The target was a DUF3597 family protein from an unclassified Pseudomonas. Its site comprised two helical stretches and a short loop, and the binder was a 123-residue nanobody.

Target sequence: MSIISSILEKLGFGTANASTPASPDASTAPTAGSASPSSGASSQPTPDQLSAEITKLKEGNPGLNPQSSIVDLLKALNLDSSMENRKKLAEEVGISSYEGTPEQNIALHKAVLNKATQG

Starting nanobody: QVQLVESGGGLVQAGGSLRLSCAASGRTDILYTMGWFRQAPGKERESVAAIDLIFGLTHYADSVKGRFTISRDNSKNTVYLQMNSLKPEDTAVYYCAAARYFFTTPEKDFTYWGQGTQVTVSS

A model of the two together, with the target as the first chain:
């Protein structure tokens, strides 16, 4: 699972396997309609949905600033915020030569926000 | 250091229109949200409109919905406030403001402020 996918899952935008239909052991179509409505529910939130969830995350973590800090976003989601993990995240979003500078962390944060809405 | 410079204020008759501009310069890479606030004499400063610089999400005060439109030109680090159907109650000093937080509207989150531009709507 990619770090972007982990971020989305922790924000509540997980894949169907994380939020599958309520009939987990059903091999038939016990309510085919309920399984079908989730077919359009990808891990791609709209910008409005992403904004709302990050705001809720800040409210639950008043000592952190997930709206402005990639480190704080990861911490608020109980994800690894270490330099090593941020380097992997930078590769996932296309940032080369990531060294964890303040400027690069701002760029990483913005890139993660954009990537989250693209899937 | 971020600098914000407003322009476009002035005197207009009720029912008229004005377009405010706010140009950001300096370290604009740290900005996530820009917006407009206003302060009428004897009143507290209030949010008018905000726009996030990543996606262009907008927010408007109820008193200006349908009349004011905020927009941005990221290539020029500039935001605009188109004000239509102006009323005497819109008379205020309008301030451009910018924040380092993804899409926010409360005044306390805005770190950078312009000098303000006077908008006067005569009846």
């Amino acid at each position: 699972m990619s770090i972007i996918s982990s971020i989305l899952e922790k924000l509540g935008f997980g894949t169907a396997n994380a939020s599958t239909p309520a009939s987990p052991d059903a091999s038939t179509a016990p309510t085919a309609g309920s399984a079908s409505p989730s077919s359009g529910a990808s891990s791609q939130p709209t910008p409005d949905q992403l904004s709302a969830e990050i705001t809720k995350l800040k409210e639950g973590n008043p000592g952190l600033n997930p709206q402005s800090s990639i480190v704080d976003l990861l911490k608020a989601l109980n994800l690894d915020s270490s330099m090593e993990n941020r380097k992997k995240l930078a590769e996932e979003v296309g940032i080369s030569s990531y060294e964890g500078t303040p400027e690069q962390n701002i760029a990483l944060h913005k890139a993660v926000l954009n990537k989250a809405t693209q899937g | 250091q971020v600098q914000l410079v407003e322009s476009g204020g002035g005197l207009v008759q009720a029912g008229g229109s004005l377009r405010l501009s706010c140009a950001a310069s300096g370290r604009t890479d740290i900005l996530y949200t820009m917006g407009w606030f206003r302060q009428a004499p004897g009143k507290e400063r209030e949010s008018v409109a905000a726009i996030d610089l990543i996606f262009g999400l907008t927010h408007y005060a109820d008193s200006v919905k349908g009349r004011f439109t905020i927009s941005r030109d990221n290539s020029k680090n500039t935001v605009y406030l188109q004000m239509n159907s102006l009323k005497p109650e819109d008379t205020a000093v309008y301030y451009c403001a910018a924040a380092r937080y993804f899409f926010t509207t409360p005044e306390k989150d805005f770190t950078y402020w312009g000098q303000g531009t006077q908008v006067t709507v005569s009846s």

Nothing was measured at the bench; all structures and binding effects were computed. Numbering is sequential along each chain, not by an antibody scheme.

Initially, the nanobody's CDR1 lay against target Ile106, His109 and Lys110. CDR2 bridged the helices, from target Pro47, Asp48 and Leu50 to Leu113, Asn114 and Thr117. CDR3 touched both helices and the target loop at Gln67 and Ser68.

The first step, F103T in CDR3, reduced predicted binding relative to the starting design. Phe103 had only grazed target Ser51 and Gln67, and threonine made no lasting contact. Binder Phe55 also lost target Leu50, and binder Phe102 lost target Leu113, so the cost may have been indirect.

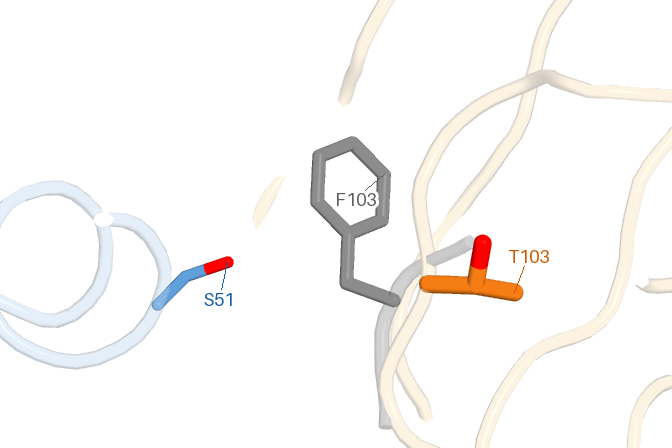
F103T beside target Ser51, with the old side chain gray, the new one orange and the target blue. The close-ups each come from a single predicted structure, whose polar contacts are dashed; some don't hold up in repeat predictions, and the text doesn't count them.

The Y32F variant, in CDR1, showed far poorer predicted binding. Tyr32 had packed against target His109 and Lys110 and hydrogen-bonded to the histidine. With phenylalanine the nanobody could not be placed reliably, suggesting that the missing hydroxyl mattered.

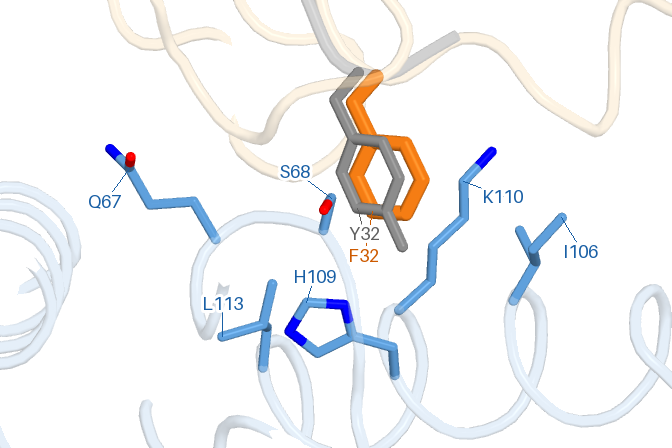
Y32F with target His109, Lys110 and their neighbours.

Computationally, the binder carrying F55I in CDR2 bound comparably to the start, which remained the current lead. Phe55 had reached target Pro47, Leu50, Leu113, Asn114 and Thr117; isoleucine kept only Pro47 and Thr117. New packing elsewhere may have compensated, as binder Tyr32, Ile54 and Phe102 picked up target Ser68, Asn114 and Leu50, respectively.

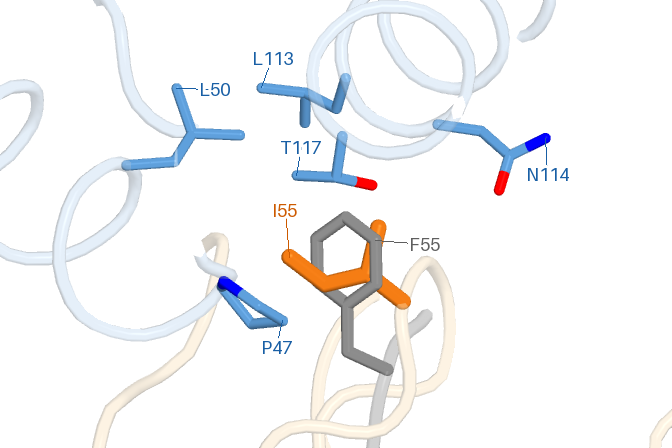
F55I among target Pro47, Leu50, Leu113, Asn114 and Thr117.

With L57P in CDR2, modelled recognition was far poorer than in the current lead. Leucine had rested on target Pro47 and Asp48, whereas proline gave no dependable complex. Proline restricts the backbone and lacks an amide hydrogen, so it may have distorted CDR2.

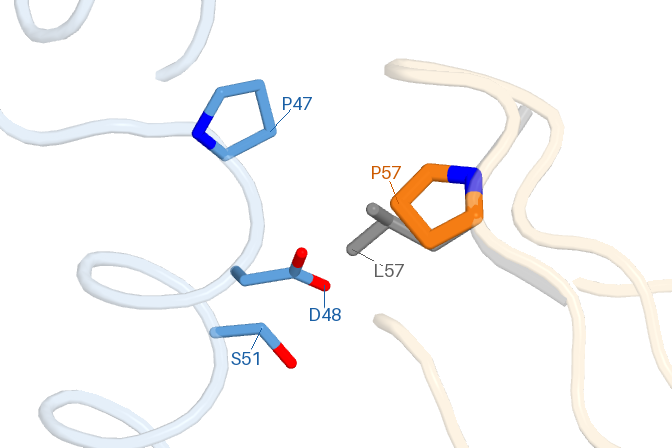
L57P laid onto the earlier design's pose, near target Pro47, Asp48 and Ser51.

The Y101N variant, altered in CDR3, seemed a stronger binder in the model and became the current lead. Tyrosine had leaned on target Ser68, while asparagine lay against Gln67. A smaller polar side chain may suit this polar loop, although no new hydrogen bond appeared.

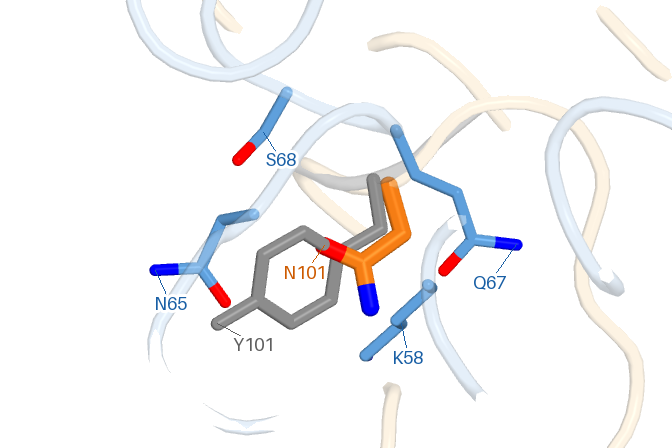
Y101N near target Lys58, Asn65, Gln67 and Ser68.

F55W was predicted to make this new lead a weaker binder. Tryptophan kept phenylalanine's packing against target Pro47, Leu50, Leu113 and Thr117, lost Asn114, and hydrogen-bonded to Thr117. That exchange did not obviously explain the decline.

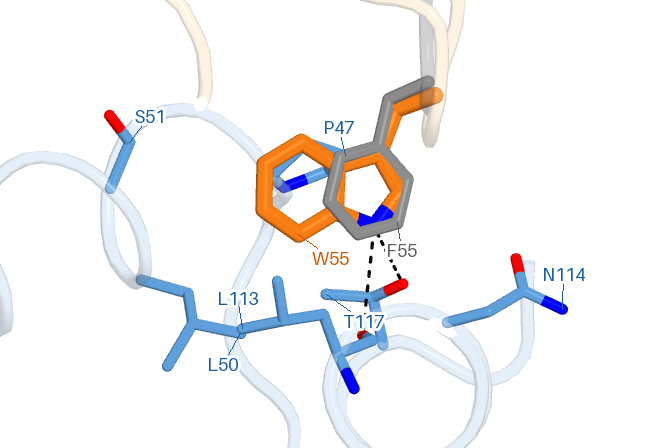
F55W with target Pro47, Leu50, Leu113, Asn114 and Thr117.

D29L, in CDR1, sharply reduced computed binding. Asp29 had hydrogen-bonded through its backbone to target Lys110, and the leucine variant had no trustworthy placement. Leucine offers the same backbone atoms, so aspartate perhaps helped by shaping the loop or by putting negative charge near the lysine.

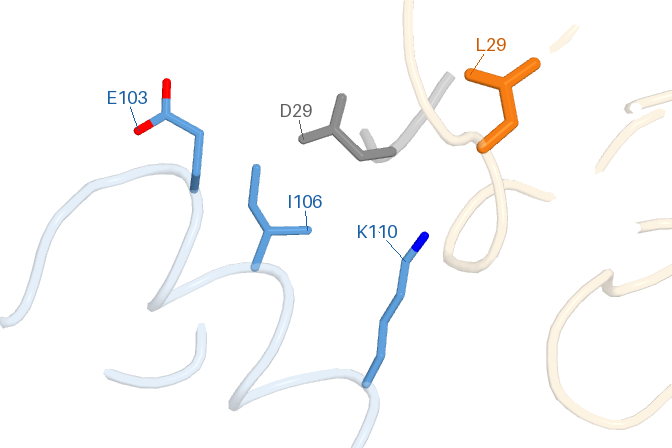
D29L laid onto the earlier design's pose, near target Glu103, Ile106 and Lys110.

The F102N variant, in CDR3, showed much poorer predicted binding. Phe102 had nestled against target Ser51, Ile54, Gln67 and Leu113, with a main-chain hydrogen bond to the Gln67 backbone. Asparagine yielded no convincing complex, plausibly because a small amide could not fill this partly hydrophobic patch.

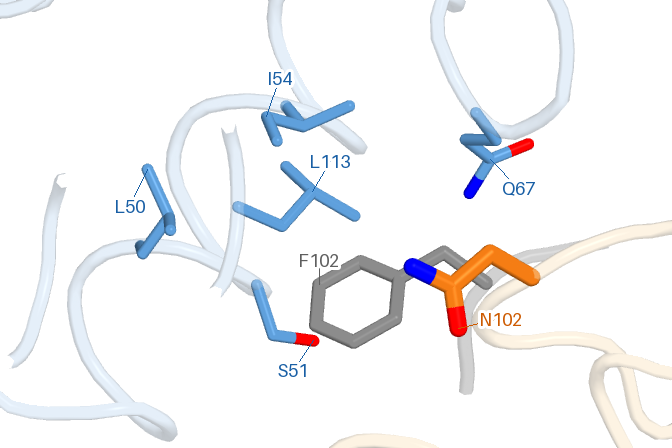
F102N among target Leu50, Ser51, Ile54, Gln67 and Leu113.

In the calculation, the nanobody carrying I54E in CDR2 bound less well than the current lead. Its own Ile54 had packed against target Lys110 and Leu113. Glutamate kept Lys110 and hydrogen-bonded to target Asn114 but gave up Leu113, while binder Phe55 lost target Leu50. The polar gain apparently did not repay the hydrophobic loss.

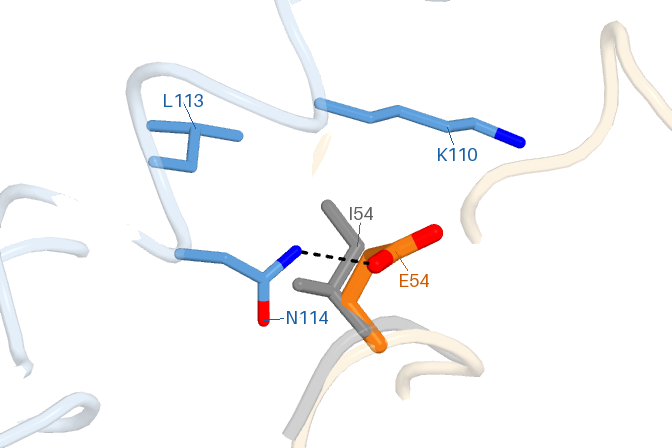
Binder I54E beside target Lys110, Leu113 and Asn114.

With Y32D, predicted recognition was far poorer. In the current lead, tyrosine touched target Ser68, His109 and Lys110 and hydrogen-bonded to His109. Aspartate left the binding mode unresolved, and was probably too short to replace either ring or hydroxyl.

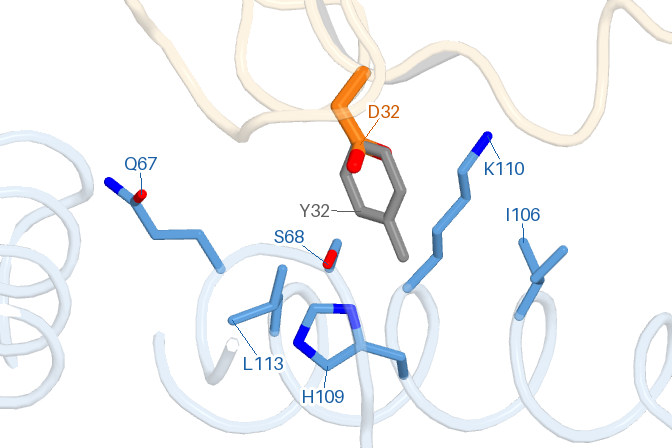
Y32D laid onto the earlier design's pose, near target Ser68, His109 and Lys110.

Modelled on the target, the F103G variant appeared a stronger binder, and the change joined Y101N in the current lead. Like phenylalanine, glycine only brushed target Ser51 and Gln67, now along with Thr55. Binder Thr104 gained a backbone hydrogen bond to target Thr55, although binder Phe102 stopped packing against Gln67. Glycine's flexibility may have let CDR3 settle in a way that threonine at this position had not.

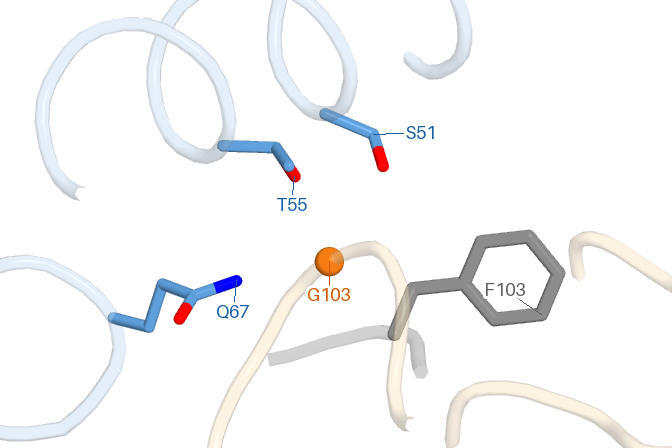
F103G near target Ser51, Thr55 and Gln67.

Y32F, repeated on this background, was predicted to weaken binding greatly. This time the complex could be interpreted: phenylalanine kept the packing against target His109 and Lys110 and added Leu113, but the hydrogen bond to His109 was gone. That pointed to the hydroxyl as something ring packing could not replace.

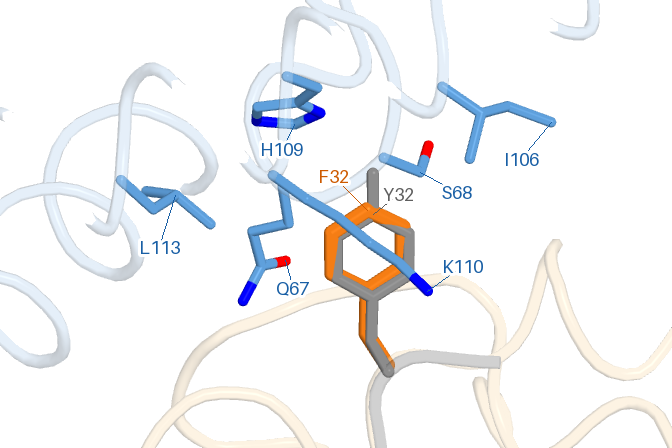
Y32F with target His109, Lys110, Leu113 and their neighbours.

F55W, now alongside Gly103, improved computed binding and was carried forward. As before, tryptophan retained target Pro47, Leu50, Leu113 and Thr117, lost Asn114 and hydrogen-bonded to Thr117. Here it also reached target Ser51 and hydrogen-bonded to the Leu113 backbone. Binder Phe102 regained its packing against target Gln67 but lost Leu50, and the bond from binder Thr104 to target Thr55 disappeared. Only F103G distinguished this variant from the earlier F55W, so an altered CDR3 probably let the larger ring seat differently.

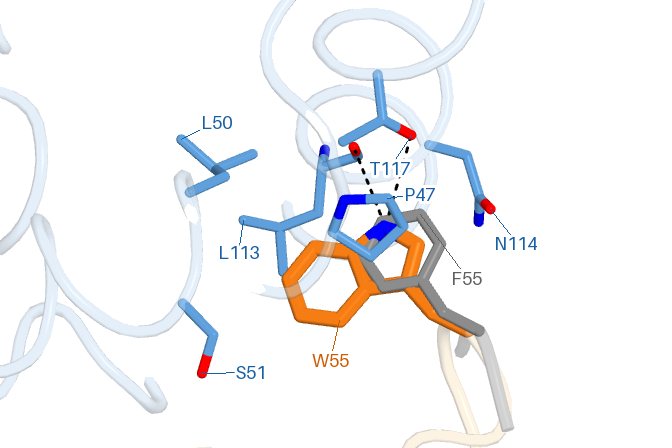
F55W among target Pro47, Leu50, Ser51, Leu113 and Thr117.

The F102L variant showed poorer predicted binding than the current lead. Leucine preserved the backbone hydrogen bonds to target Gln67 and the packing against Gln67 and Leu113, but no longer touched target Ser51 or Ile54. Binder Leu57 also lost target Pro47. Hydrophobicity without the ring's reach seemed insufficient.

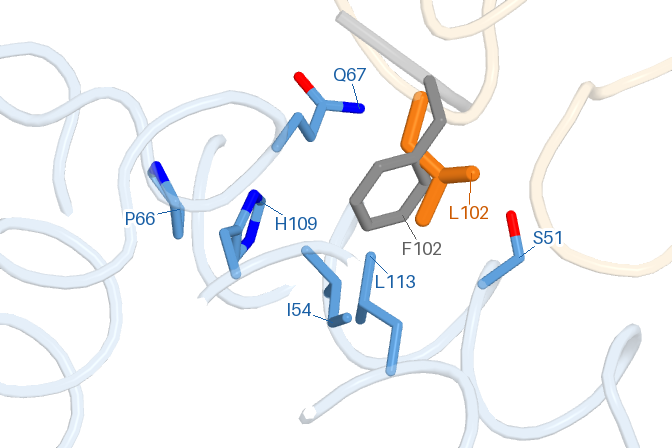
F102L with target Ser51, Ile54, Gln67 and Leu113.

Computationally, the binder carrying L57R bound less favorably than the current lead. Where leucine had packed against target Pro47 and Asp48, arginine kept Pro47, formed a salt bridge with Asp48 and hydrogen-bonded to Ser51. However, binder Phe102 lost a backbone hydrogen bond to target Gln67. That loss, with the cost of desolvating and ordering arginine, may have outweighed the gains.

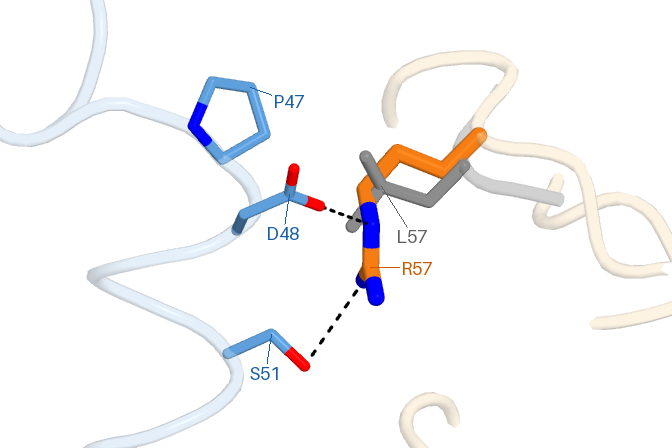
L57R beside target Pro47, Asp48 and Ser51.

With R100E in CDR3, modelled recognition about equalled that of the current lead, and the change was not kept. Both side chains merely skimmed target Gln67 and Ser68, which probably explains why reversing the charge mattered so little.

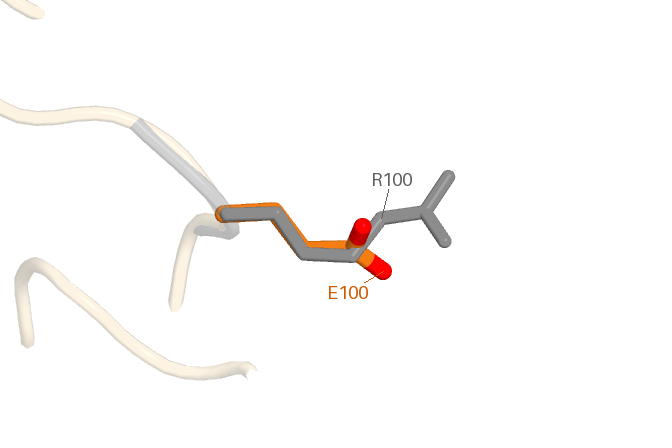
R100E, with no target residue close enough to be drawn.

The I30L variant, in CDR1, seemed no different as a binder in the model and was not adopted. Isoleucine had packed against target Ile106, whereas leucine hardly reached it, suggesting that this contact contributed little.

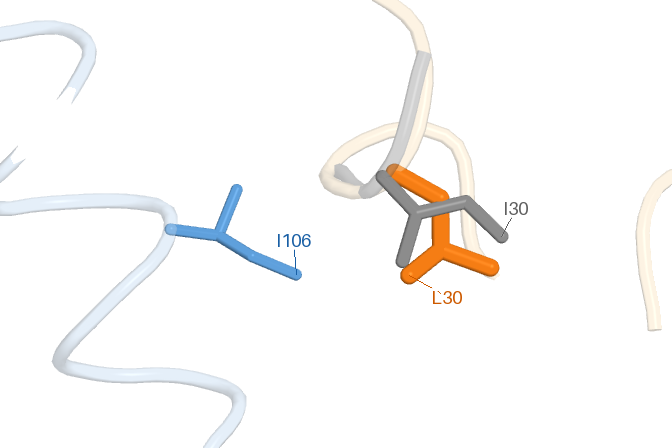
I30L beside target Ile106.

The best design overall therefore carried F55W, Y101N and F103G. Its predicted binding was far better than that of the start, and its interface was modelled with confidence.

Final nanobody: QVQLVESGGGLVQAGGSLRLSCAASGRTDILYTMGWFRQAPGKERESVAAIDLIWGLTHYADSVKGRFTISRDNSKNTVYLQMNSLKPEDTAVYYCAAARNFGTTPEKDFTYWGQGTQVTVSS

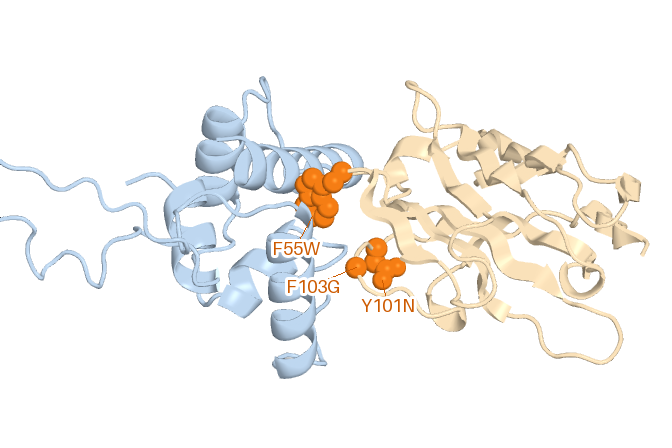
The whole final complex, with the target pale blue, the binder pale orange and side chains that differ from the start as orange spheres.

For this target, the predictions favored an aromatic anchor in each binder loop: Tyr32 with its hydroxyl on target His109, Trp55 spanning the helices, and Phe102 against target Ile54 and Leu113 with its backbone bonded to Gln67. Tryptophan helped only alongside Gly103; in the starting design, isoleucine served about as well as phenylalanine at position 55. Around these anchors, the preferred binder residues were a compact polar Asn101, a flexible Gly103, hydrophobic Ile54 and Leu57, and Asp29 near target Lys110. Binder positions 30 and 100 tolerated the changes tried.

The predictions argued against removing the binder's Tyr32 hydroxyl, shrinking Phe102, or placing leucine at 29, proline at 57 or threonine at 103. They also disfavored trading hydrophobic packing for charge, as with glutamate at binder position 54 or arginine at 57, even when a new hydrogen bond or salt bridge formed.